# Shaping an antibody against a RelE/StbE toxin

Our target was a RelE/StbE family addiction module toxin from the Terrabacteria group: MDYKIEFSKKAKKQFKSLPKLFQERLAPQINALASNPRPRGSIQLSGVEEDVYRIRVGDYRIVYEIYDKILLVWIIEMGHRREVYRKK

Our starting binder was this antibody Fv: VH: QVQLVQSGAEVKKPGSSVKVSCKASGYTEDIRTINWVRQAPGQGLEWIGQIHPYIGVTNYNAKFQGRVTITVDKSTTTAYMELSSLRSEDTAVYFCAGLVFSMSQGVRIYWGQGTTVTVSS VL: DIQMTQSPSSLSASVGDRVTITCKASQDIGKWLAWYQQKPGKAPKFLIYYASRLVWGVPDRFSGSGSGTDFTLTISSLQPEDFATYFCQQSYNKLRTFGQGTKLEIK

Backbone model:
């Protein structure tokens, strides 16, 4: 019924490096992907050859993959908006 | 940076199998898929299939379905492509290619050096 | 099965020329098209993805356009290092198919 949420090693490190207050803000939004992996405001990252999506939570971005066949959301990366500037 | 190093050339008889390896190093966490592509002498490129290395999901070209198996050994960060029931028309250079994505660098593809497989009686 | 047909299969051109290579899909693939360059004995080089997005580090004389079924790769001013074979590749719906290639030769 619901998708499972799994974290990449990279995303797990990034999450753990956040202040606890931000972890508490992000966790519910990440967990909500289990019942709705394509929520309102999610963006498919066009041009990436895989099913890669992004959501925003305040100034943070969470990038993940959706594997519908196995009901999996794979969290691959997250970061603060100020730190994601290489998309010129 | 990601580097892909493939196993050496192989000479095979018709009806046998070949298993080509593709060892990844560097920022391997950023690899989304490992793809296998071949090129027969003087011919174009042909996609064989892909694997999502962390979850093991595969997609195959229908032409190879039933003869090809793509796997990953996560402990060694090595992908494998096994092709069975070899025929002379399977003679080709076999490439692995890693599709990489990160927010900081966007989309990249890193290629292995190629592995020549010759099928002859 | 989505088939990709490139035109022309080969062409001769001089340094400085503007070169156009086309690729036609057998069905609508949106913008899920990439272009690769390959020199003899080497692995392909990724040039363009999503029909028109230039891969980082690729010279800006390369450009891509199109959507649906008809796509174009353009080299605005041909350089000596651009003599190679060019392949388009669709990636619609998790499957991949290459065109047959276009060989670009020195005139």
């Amino acid at each position: 019924m619901d998708y499972k949420i799994e974290f990449s090693k990279k995303a797990k490190k990034q999450f753990k490096s956040l202040p606890k207050l931000f972890q508490e803000r992000l966790a519910p939004q990440i967990n909500a992907l289990a019942s709705n992996p394509r929520p309102r405001g999610s963006i498919q990252l066009s041009g990436v050859e895989e099913d890669v999506y992004r959501i925003r939570v305040g100034d943070y971005r969470i990038v993940y993959e959706i594997y519908d066949k196995i009901l999996l959301v794979w969290i691959i990366e997250m970061g603060h908006r100020r730190e994601v500037y290489r998309k010129k | 940076q990601v580097q892909l190093v493939q196993s050496g050339a192989e000479v095979k008889k018709p009806g046998s199998s070949v298993k080509v390896s593709c060892k990844a190093s560097g920022y391997t966490e950023d690899i989304r898929t490992i793809n296998w592509v071949r090129q027969a002498p003087g011919q174009g490129l042909e996609w064989i299939g892909q694997i999502h290395p962390y979850i093991g999901v595969t997609n195959y070209n229908a032409k190879f379905q039933g003869r090809v198996t793509i796997t990953v050994d996560k402990s060694t960060t090595t992908a494998y492509m096994e092709l069975s029931s070899l025929r002379s028309e399977d003679t080709a250079v076999y490439f692995c290619a890693g599709l990489v994505f990160s927010m900081s660098q966007g989309v990249r593809i890193y290629w292995g050096q190629g592995t020549t497989v010759t099928v002859s009686s | 099965d989505i088939q990709m047909t490139q035109s022309p299969s080969s062409l001769s051109a001089s340094v400085g020329d503007r070169v156009t290579i086309t690729c036609k899909a057998s069905q609508d693939i949106g913008k899920w098209l990439a272009w690769y360059q390959q020199k003899p004995g080497k692995a392909p080089k990724f040039l363009i993805y999503y029909a028109s997005r230039l891969v980082w580090g690729v010279p800006d004389r390369f450009s891509g356009s199109g959507s649906g079924t008809d796509f174009t790769l353009t080299i605005s001013s041909l350089q000596p290092e651009d003599f190679a074979t060019y392949f388009c590749q669709q990636s619609y719906n998790k499957l991949r198919t290459f065109g047959q290639g276009t060989k670009l030769e020195i005139k």

The site combined the target's lysines K9, K10 and K13, a strand surface carrying V63, Y67 and W74, and a loop running through V48 into acidic E49, E50 and D51. Numbering is sequential along each chain. All structures and outcomes came from computing and comparing predicted interfaces, and none was measured.

## 1. Heavy-chain R32Y/I55M

We began with heavy-chain R32Y/I55M. R32 formed a salt bridge with target E65 and touched I76, while I55 rested on target Y67 and I70. With these changes, the candidate likely ranked below the running best, our starting design.

Y32 hydrogen-bonded to target E65, and M55 lay against target Y67, L72 and W74. Giving up a charge pair may have cost something, but either change could have been responsible.

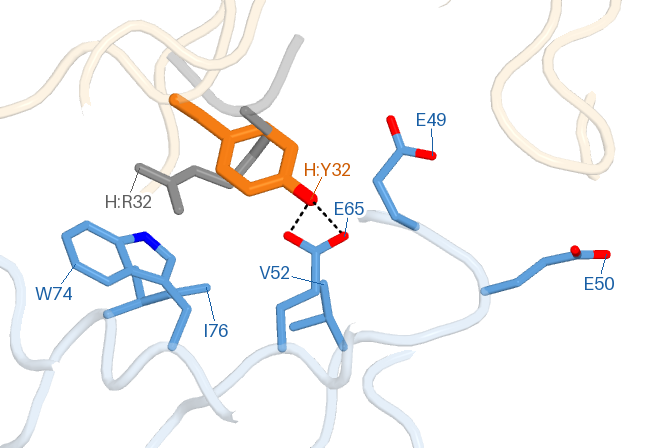
Heavy-chain R32Y, with the old side chain gray, the new one orange, and target residues including E49, E65 and I76 blue. The close-ups each come from a single predicted structure, whose polar contacts are dashed; some don't hold up in repeat predictions, and the text doesn't count them.

## 2. Heavy-chain S102N/M103A

Next came heavy-chain S102N/M103A. S102 only grazed target K10 and E77, whereas M103 nestled among target R61, V63, E77, M78 and V84. Honestly, the prediction looked like a step backward.

N102 remained marginal. A103 kept its backbone hydrogen bond to target E77 but lost the packing, suggesting that alanine was too short for this space.

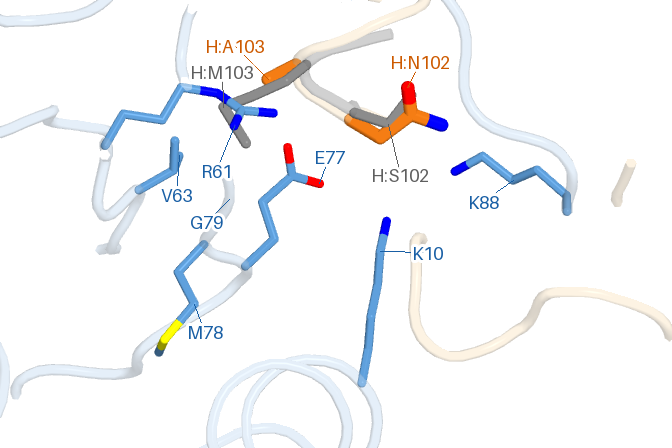
Heavy-chain S102N/M103A with target K10, R61, V63, E77 and M78.

## 3. Heavy-chain S102Q and light-chain W32Y

This candidate paired S102Q, at that marginal heavy-chain position, with light-chain W32Y, where tryptophan lay on target G47 and E49. Its predicted grip on the target loosened.

Q102 found no lasting partner. Y32 kept target G47 and hydrogen-bonded to Q44, but left E49. The smaller ring may have covered the loop less well.

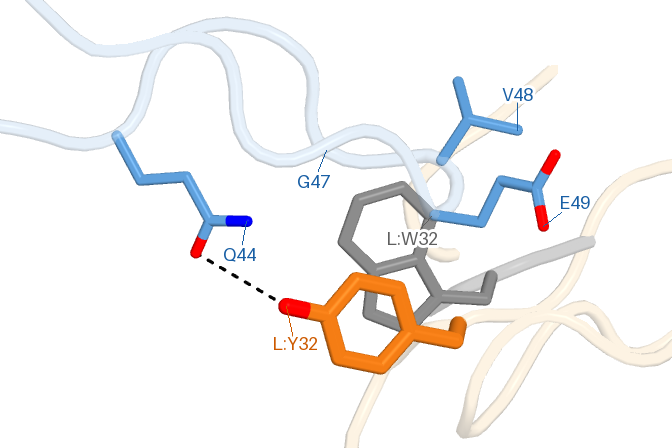
Light-chain W32Y with target Q44, G47, V48 and E49.

## 4. Heavy-chain H52V and light-chain W32Y

Light-chain W32Y returned with heavy-chain H52V, replacing a histidine that touched and hydrogen-bonded to target Y67. Relative to the running best, this pair was expected to bind worse.

V52 touched target Y67 without the hydrogen bond, Y32 lay on target G47 and V48, and salt bridges to target K10 and D51 disappeared. Both W32Y candidates pointed toward keeping tryptophan, though neither isolated it.

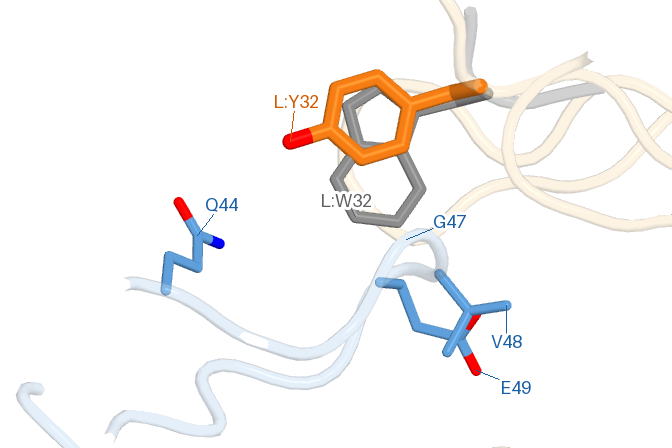
Light-chain W32Y beside target Q44 and G47 through E49.

## 5. Light-chain N93R

Light-chain N93R replaced an asparagine with no stable target contact. With this change, the binder likely ranked above the running best, and N93R was carried forward.

R93 hydrogen-bonded through its backbone to target E50, while heavy-chain I55 and V57 gained packing on target W74 and Y67, respectively. A backbone bond does not require arginine, so the side chain plausibly helped by bringing positive charge near the acidic loop.

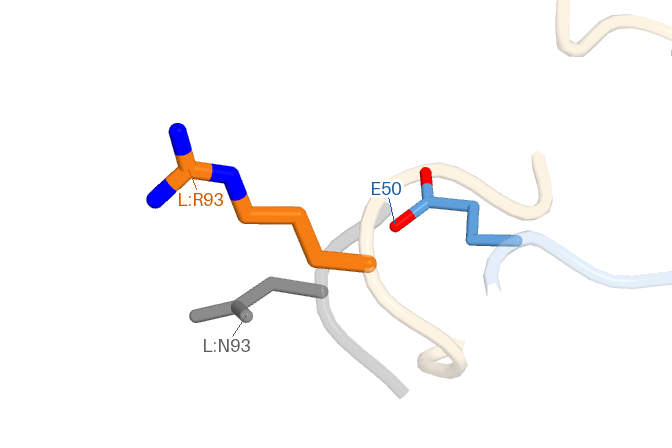
Light-chain N93R with target E50.

## 6. Heavy-chain Q105E

Heavy-chain Q105E added a charge where glutamine brushed target K87. Frankly, the prediction looked like a wash, and the running best stayed.

E105 merely brushed target K88 instead. A nearby opposite charge apparently offered little without a settled pairing.

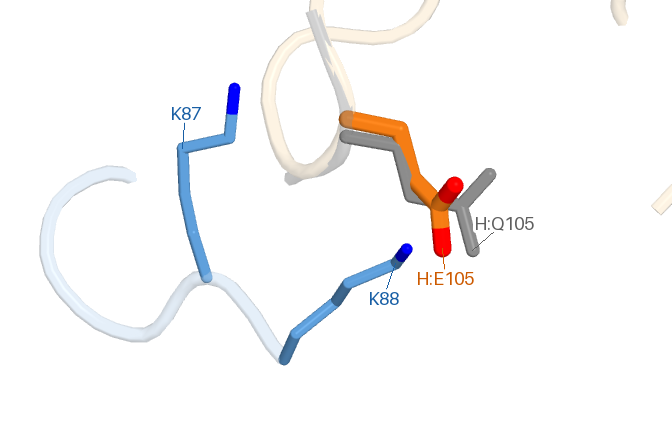
Heavy-chain Q105E with target K87 and K88.

## 7. Heavy-chain M103R and light-chain Y50S

Heavy-chain M103R changed the methionine beside target R61, V63 and M78, and light-chain Y50S removed a ring from target S46 and G47. The modelled grip loosened sharply.

R103 packed only against target E77, and S50 hydrogen-bonded to the backbone of target G47. Arginine probably suited a partly hydrophobic patch containing another arginine poorly, although losing the tyrosine could also have mattered.

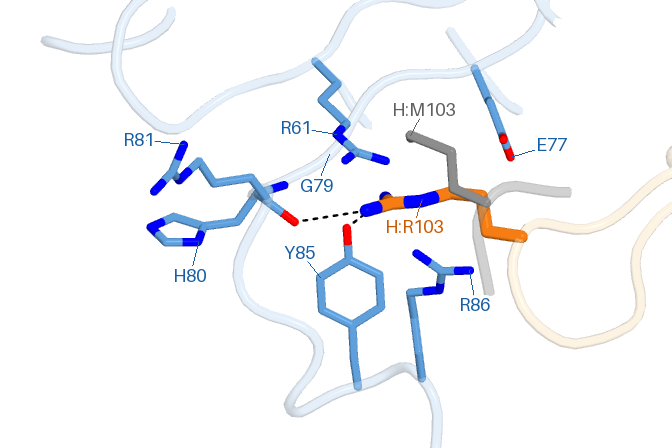
Heavy-chain M103R with target R61, E77, R81 and Y85.

## 8. Heavy-chain D30I and light-chain R96K

Heavy-chain D30I and light-chain R96K changed the salt-bridge partners of target K10 and E49, respectively. Compared with the running best, predicted binding was worse.

Both bridges vanished, leaving only glancing contacts. Isoleucine had no charge to offer, and lysine perhaps lacked arginine's reach and hydrogen-bonding geometry. The two costs could not be separated.

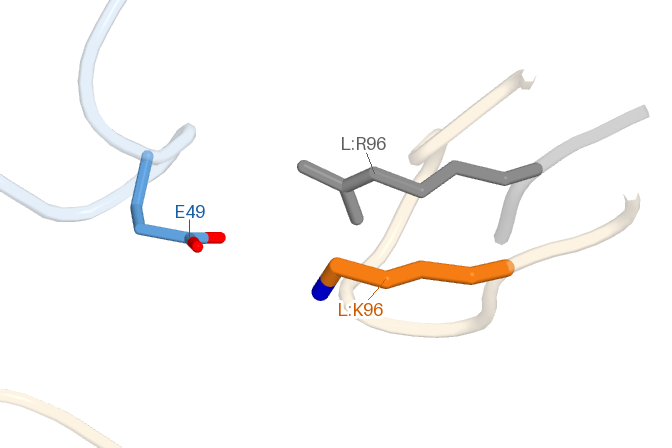
Light-chain R96K with target E49.

## 9. Heavy-chain Y54L and light-chain K94E

Heavy-chain Y54L replaced a ring resting on target W74, while light-chain K94E reversed a charge paired with target D51. With both, the binder likely ranked far below the running best.

L54 still touched target W74, but E94 had no steady partner, and heavy-chain H52 lost its hydrogen bond to target Y67. Repulsion from the acidic loop was a plausible contributor.

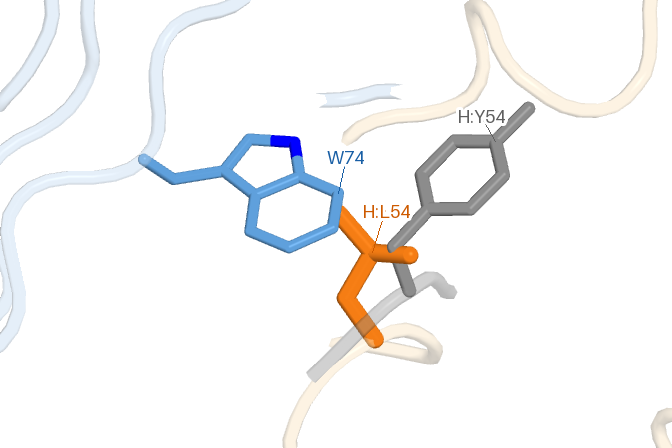
Heavy-chain Y54L with target W74.

## 10. Heavy-chain E29D/Y54E

Then came heavy-chain E29D/Y54E. E29 lay along target K9 and K10, hydrogen-bonding to the latter's backbone, and Y54 touched target W74. Honestly, this prediction looked like an improvement, and both changes were kept.

D29 formed a salt bridge with target K13. E54 retained target W74, reached S8 and hydrogen-bonded to the K9 backbone. Both acids seemed suited to this lysine-rich edge, though their shares of the gain were unresolved.

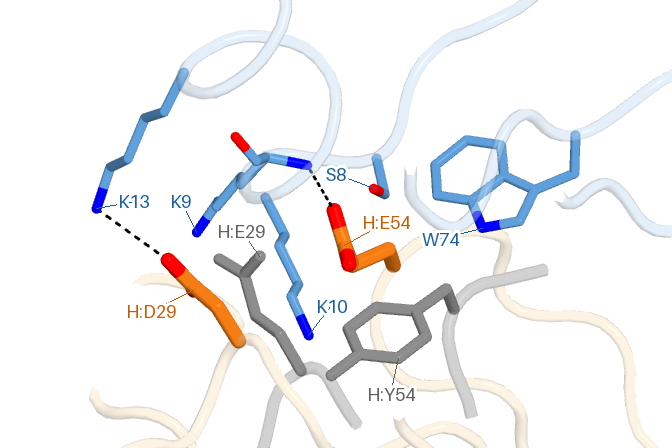
Heavy-chain E29D/Y54E with target S8, K9, K10, K13 and W74.

## 11. Heavy-chain R32M/L99Y

Heavy-chain R32M/L99Y followed. By now R32 only packed against target I76, and L99 had no persistent contact. The predicted grip tightened, making this the running best.

M32 and Y99 both met target V48. Y99 also hydrogen-bonded to that valine's backbone and touched target E49, while the heavy-chain F101 backbone bonded to target K10. Together, the changes probably enclosed the hydrophobic valine more snugly.

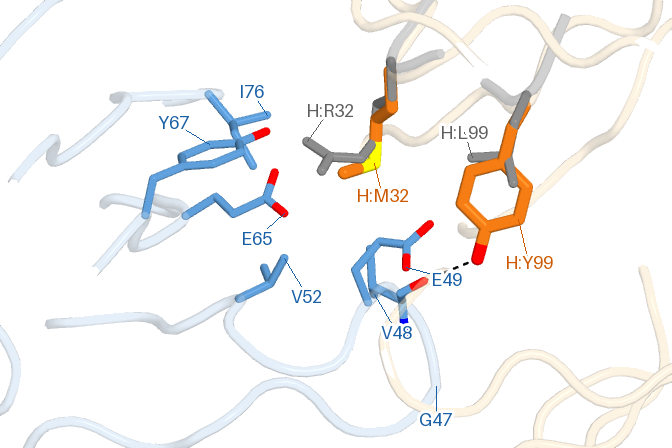
Heavy-chain R32M/L99Y with target V48, E49, E65 and I76.

## 12. Heavy-chain E54N

Heavy-chain E54N replaced the glutamate that touched target S8, K9 and W74 and bonded to the K9 backbone. Relative to the running best, it was predicted to bind far worse.

N54 kept only target W74, and heavy-chain D29 lost its bridge to target K13. Here we had a change in isolation, and it suggested that glutamate's reach, charge or both secured this edge.

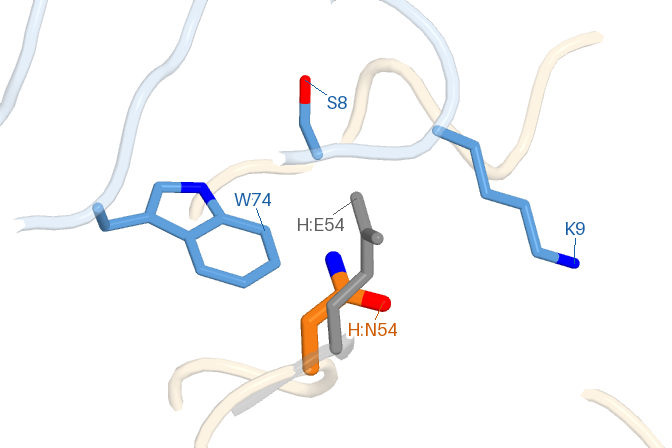
Heavy-chain E54N with target S8, K9 and W74.

## 13. Heavy-chain Y99S and light-chain R93E

Heavy-chain Y99S removed the ring against target V48 and E49, and light-chain R93E reversed the charge beside target E50. With these, the candidate likely ranked far below the running best.

S99 scarcely reached target E49, and E93 lost the backbone bond to target E50. Lost packing and repulsion between acids could both have contributed.

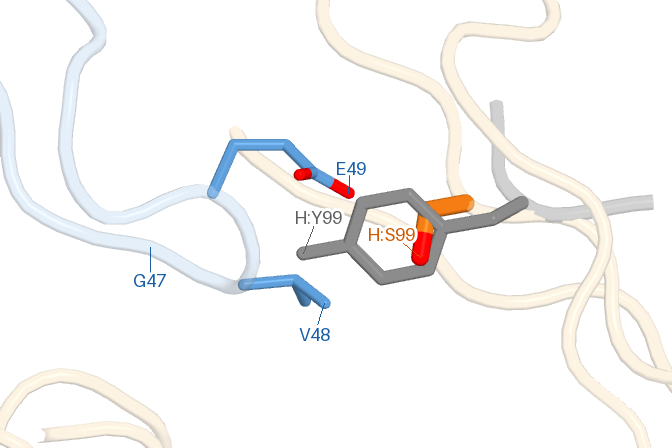
Heavy-chain Y99S with target G47, V48 and E49.

## 14. Heavy-chain E54N and light-chain R93K

Heavy-chain E54N again replaced the glutamate at target S8, K9 and W74, now with light-chain R93K beside target E50. In the prediction, this looked like a step backward.

N54 again held only target W74, while K93 kept the backbone bond to target E50 and added packing there. The setback was smaller than with E54N alone, suggesting that lysine was an acceptable positive charge here.

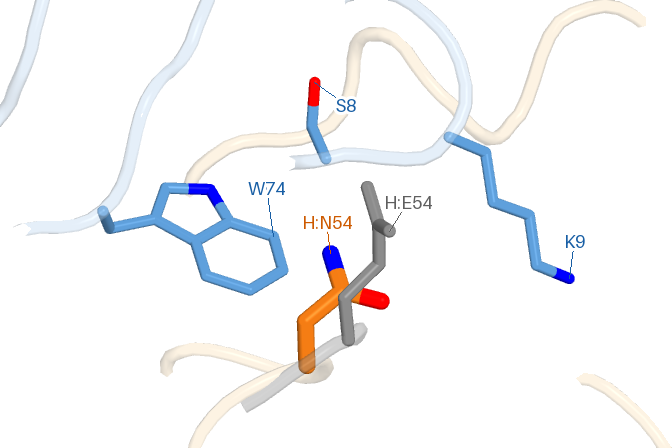
Heavy-chain E54N beside target S8, K9 and W74.

## 15. Heavy-chain M103W

Heavy-chain M103W put a large ring where methionine met target R61, V63, E77, M78 and V84. The computed grip neither tightened nor loosened, so methionine stayed.

W103 kept target R61, V63 and the backbone bond to E77. It exchanged its other packing for target L45, E83 and Y85, and bonded to the backbones of target E83 and R86. A different bulky, hydrophobic residue apparently served equally well, but the extra bonds brought no net gain.

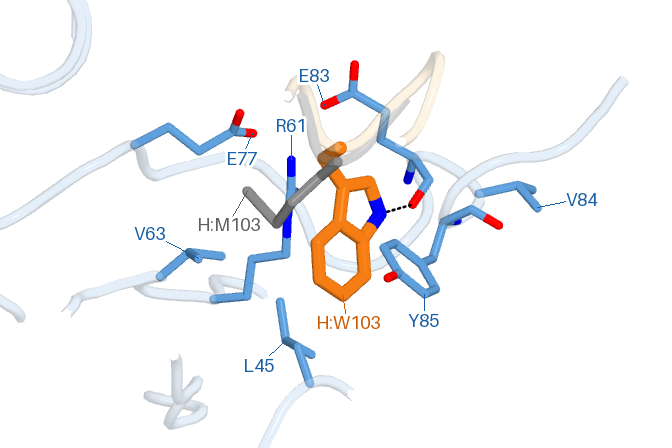
Heavy-chain M103W with target L45, R61, V63, E77, E83 and Y85.

## 16. Heavy-chain M32R/H52K

Heavy-chain M32R/H52K replaced the methionine on target V48 and the histidine now touching and hydrogen-bonding to target W74. Against the running best, it was expected to bind worse.

Both new residues formed salt bridges with target E65, but their predecessors' contacts disappeared, as did heavy-chain Y99's packing on target V48. The bridges apparently did not repay those losses.

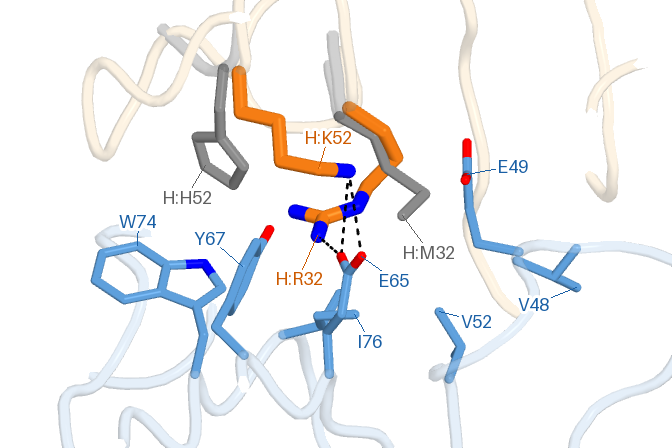
Heavy-chain M32R/H52K with target V48, E65, Y67, W74 and I76.

## 17. Heavy-chain M32L/H52W

Heavy-chain M32L/H52W changed the same partners of target V48 and W74. With this pair, the binder likely ranked far below the running best.

L32 settled on target I76, and W52 on target E65 and Y67. Heavy-chain Y99 lost its packing on target V48, and heavy-chain D29 its bridge to target K13. Branched leucine, bulky tryptophan or both may have disturbed the surrounding fit.

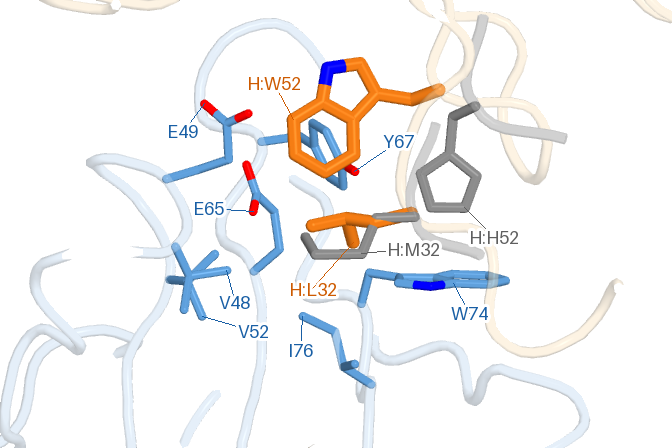
Heavy-chain M32L/H52W with target V48, E65, Y67, W74 and I76.

## What this target wanted

The overall best was candidate 11, carrying heavy-chain E29D/R32M/Y54E/L99Y and light-chain N93R. It was predicted to bind far better than the start, with a confidently modelled interface.

Its sequence was: VH: QVQLVQSGAEVKKPGSSVKVSCKASGYTDDIMTINWVRQAPGQGLEWIGQIHPEIGVTNYNAKFQGRVTITVDKSTTTAYMELSSLRSEDTAVYFCAGYVFSMSQGVRIYWGQGTTVTVSS VL: DIQMTQSPSSLSASVGDRVTITCKASQDIGKWLAWYQQKPGKAPKFLIYYASRLVWGVPDRFSGSGSGTDFTLTISSLQPEDFATYFCQQSYRKLRTFGQGTKLEIK

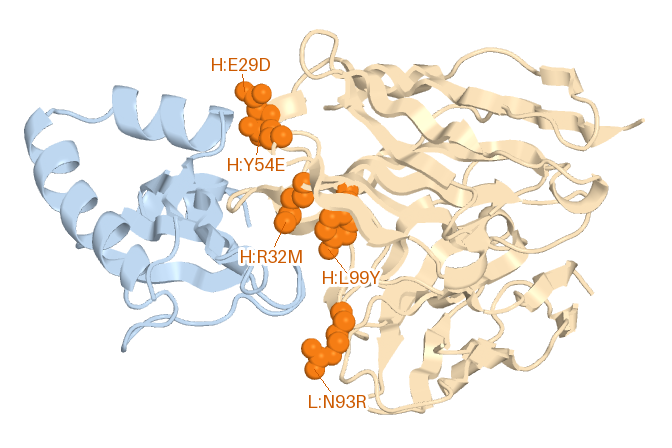
The whole final complex, with the target pale blue, the binder pale orange, and side chains that differ from the start as orange spheres.

So what did the predictions favor? Facing the target's lysines, they favored acids at heavy-chain 29, 30 and 54, with the clearest evidence for glutamate at 54. Facing its acidic residues, they favored positive charges at light-chain 93, 94 and 96, although only 93 was changed alone.

For packing, they favored heavy-chain M32 and Y99 together around target V48, histidine at heavy-chain 52 beside target W74, and methionine or tryptophan at heavy-chain 103. They also leaned toward keeping the aromatic light-chain W32 and Y50 over the target loop.

The predictions argued against shrinking those packing residues, placing arginine at heavy-chain 103, bringing acids to the acidic loop, or trading the fit around target V48 and W74 for salt bridges. Those warnings all came from paired changes, so each remained an inference.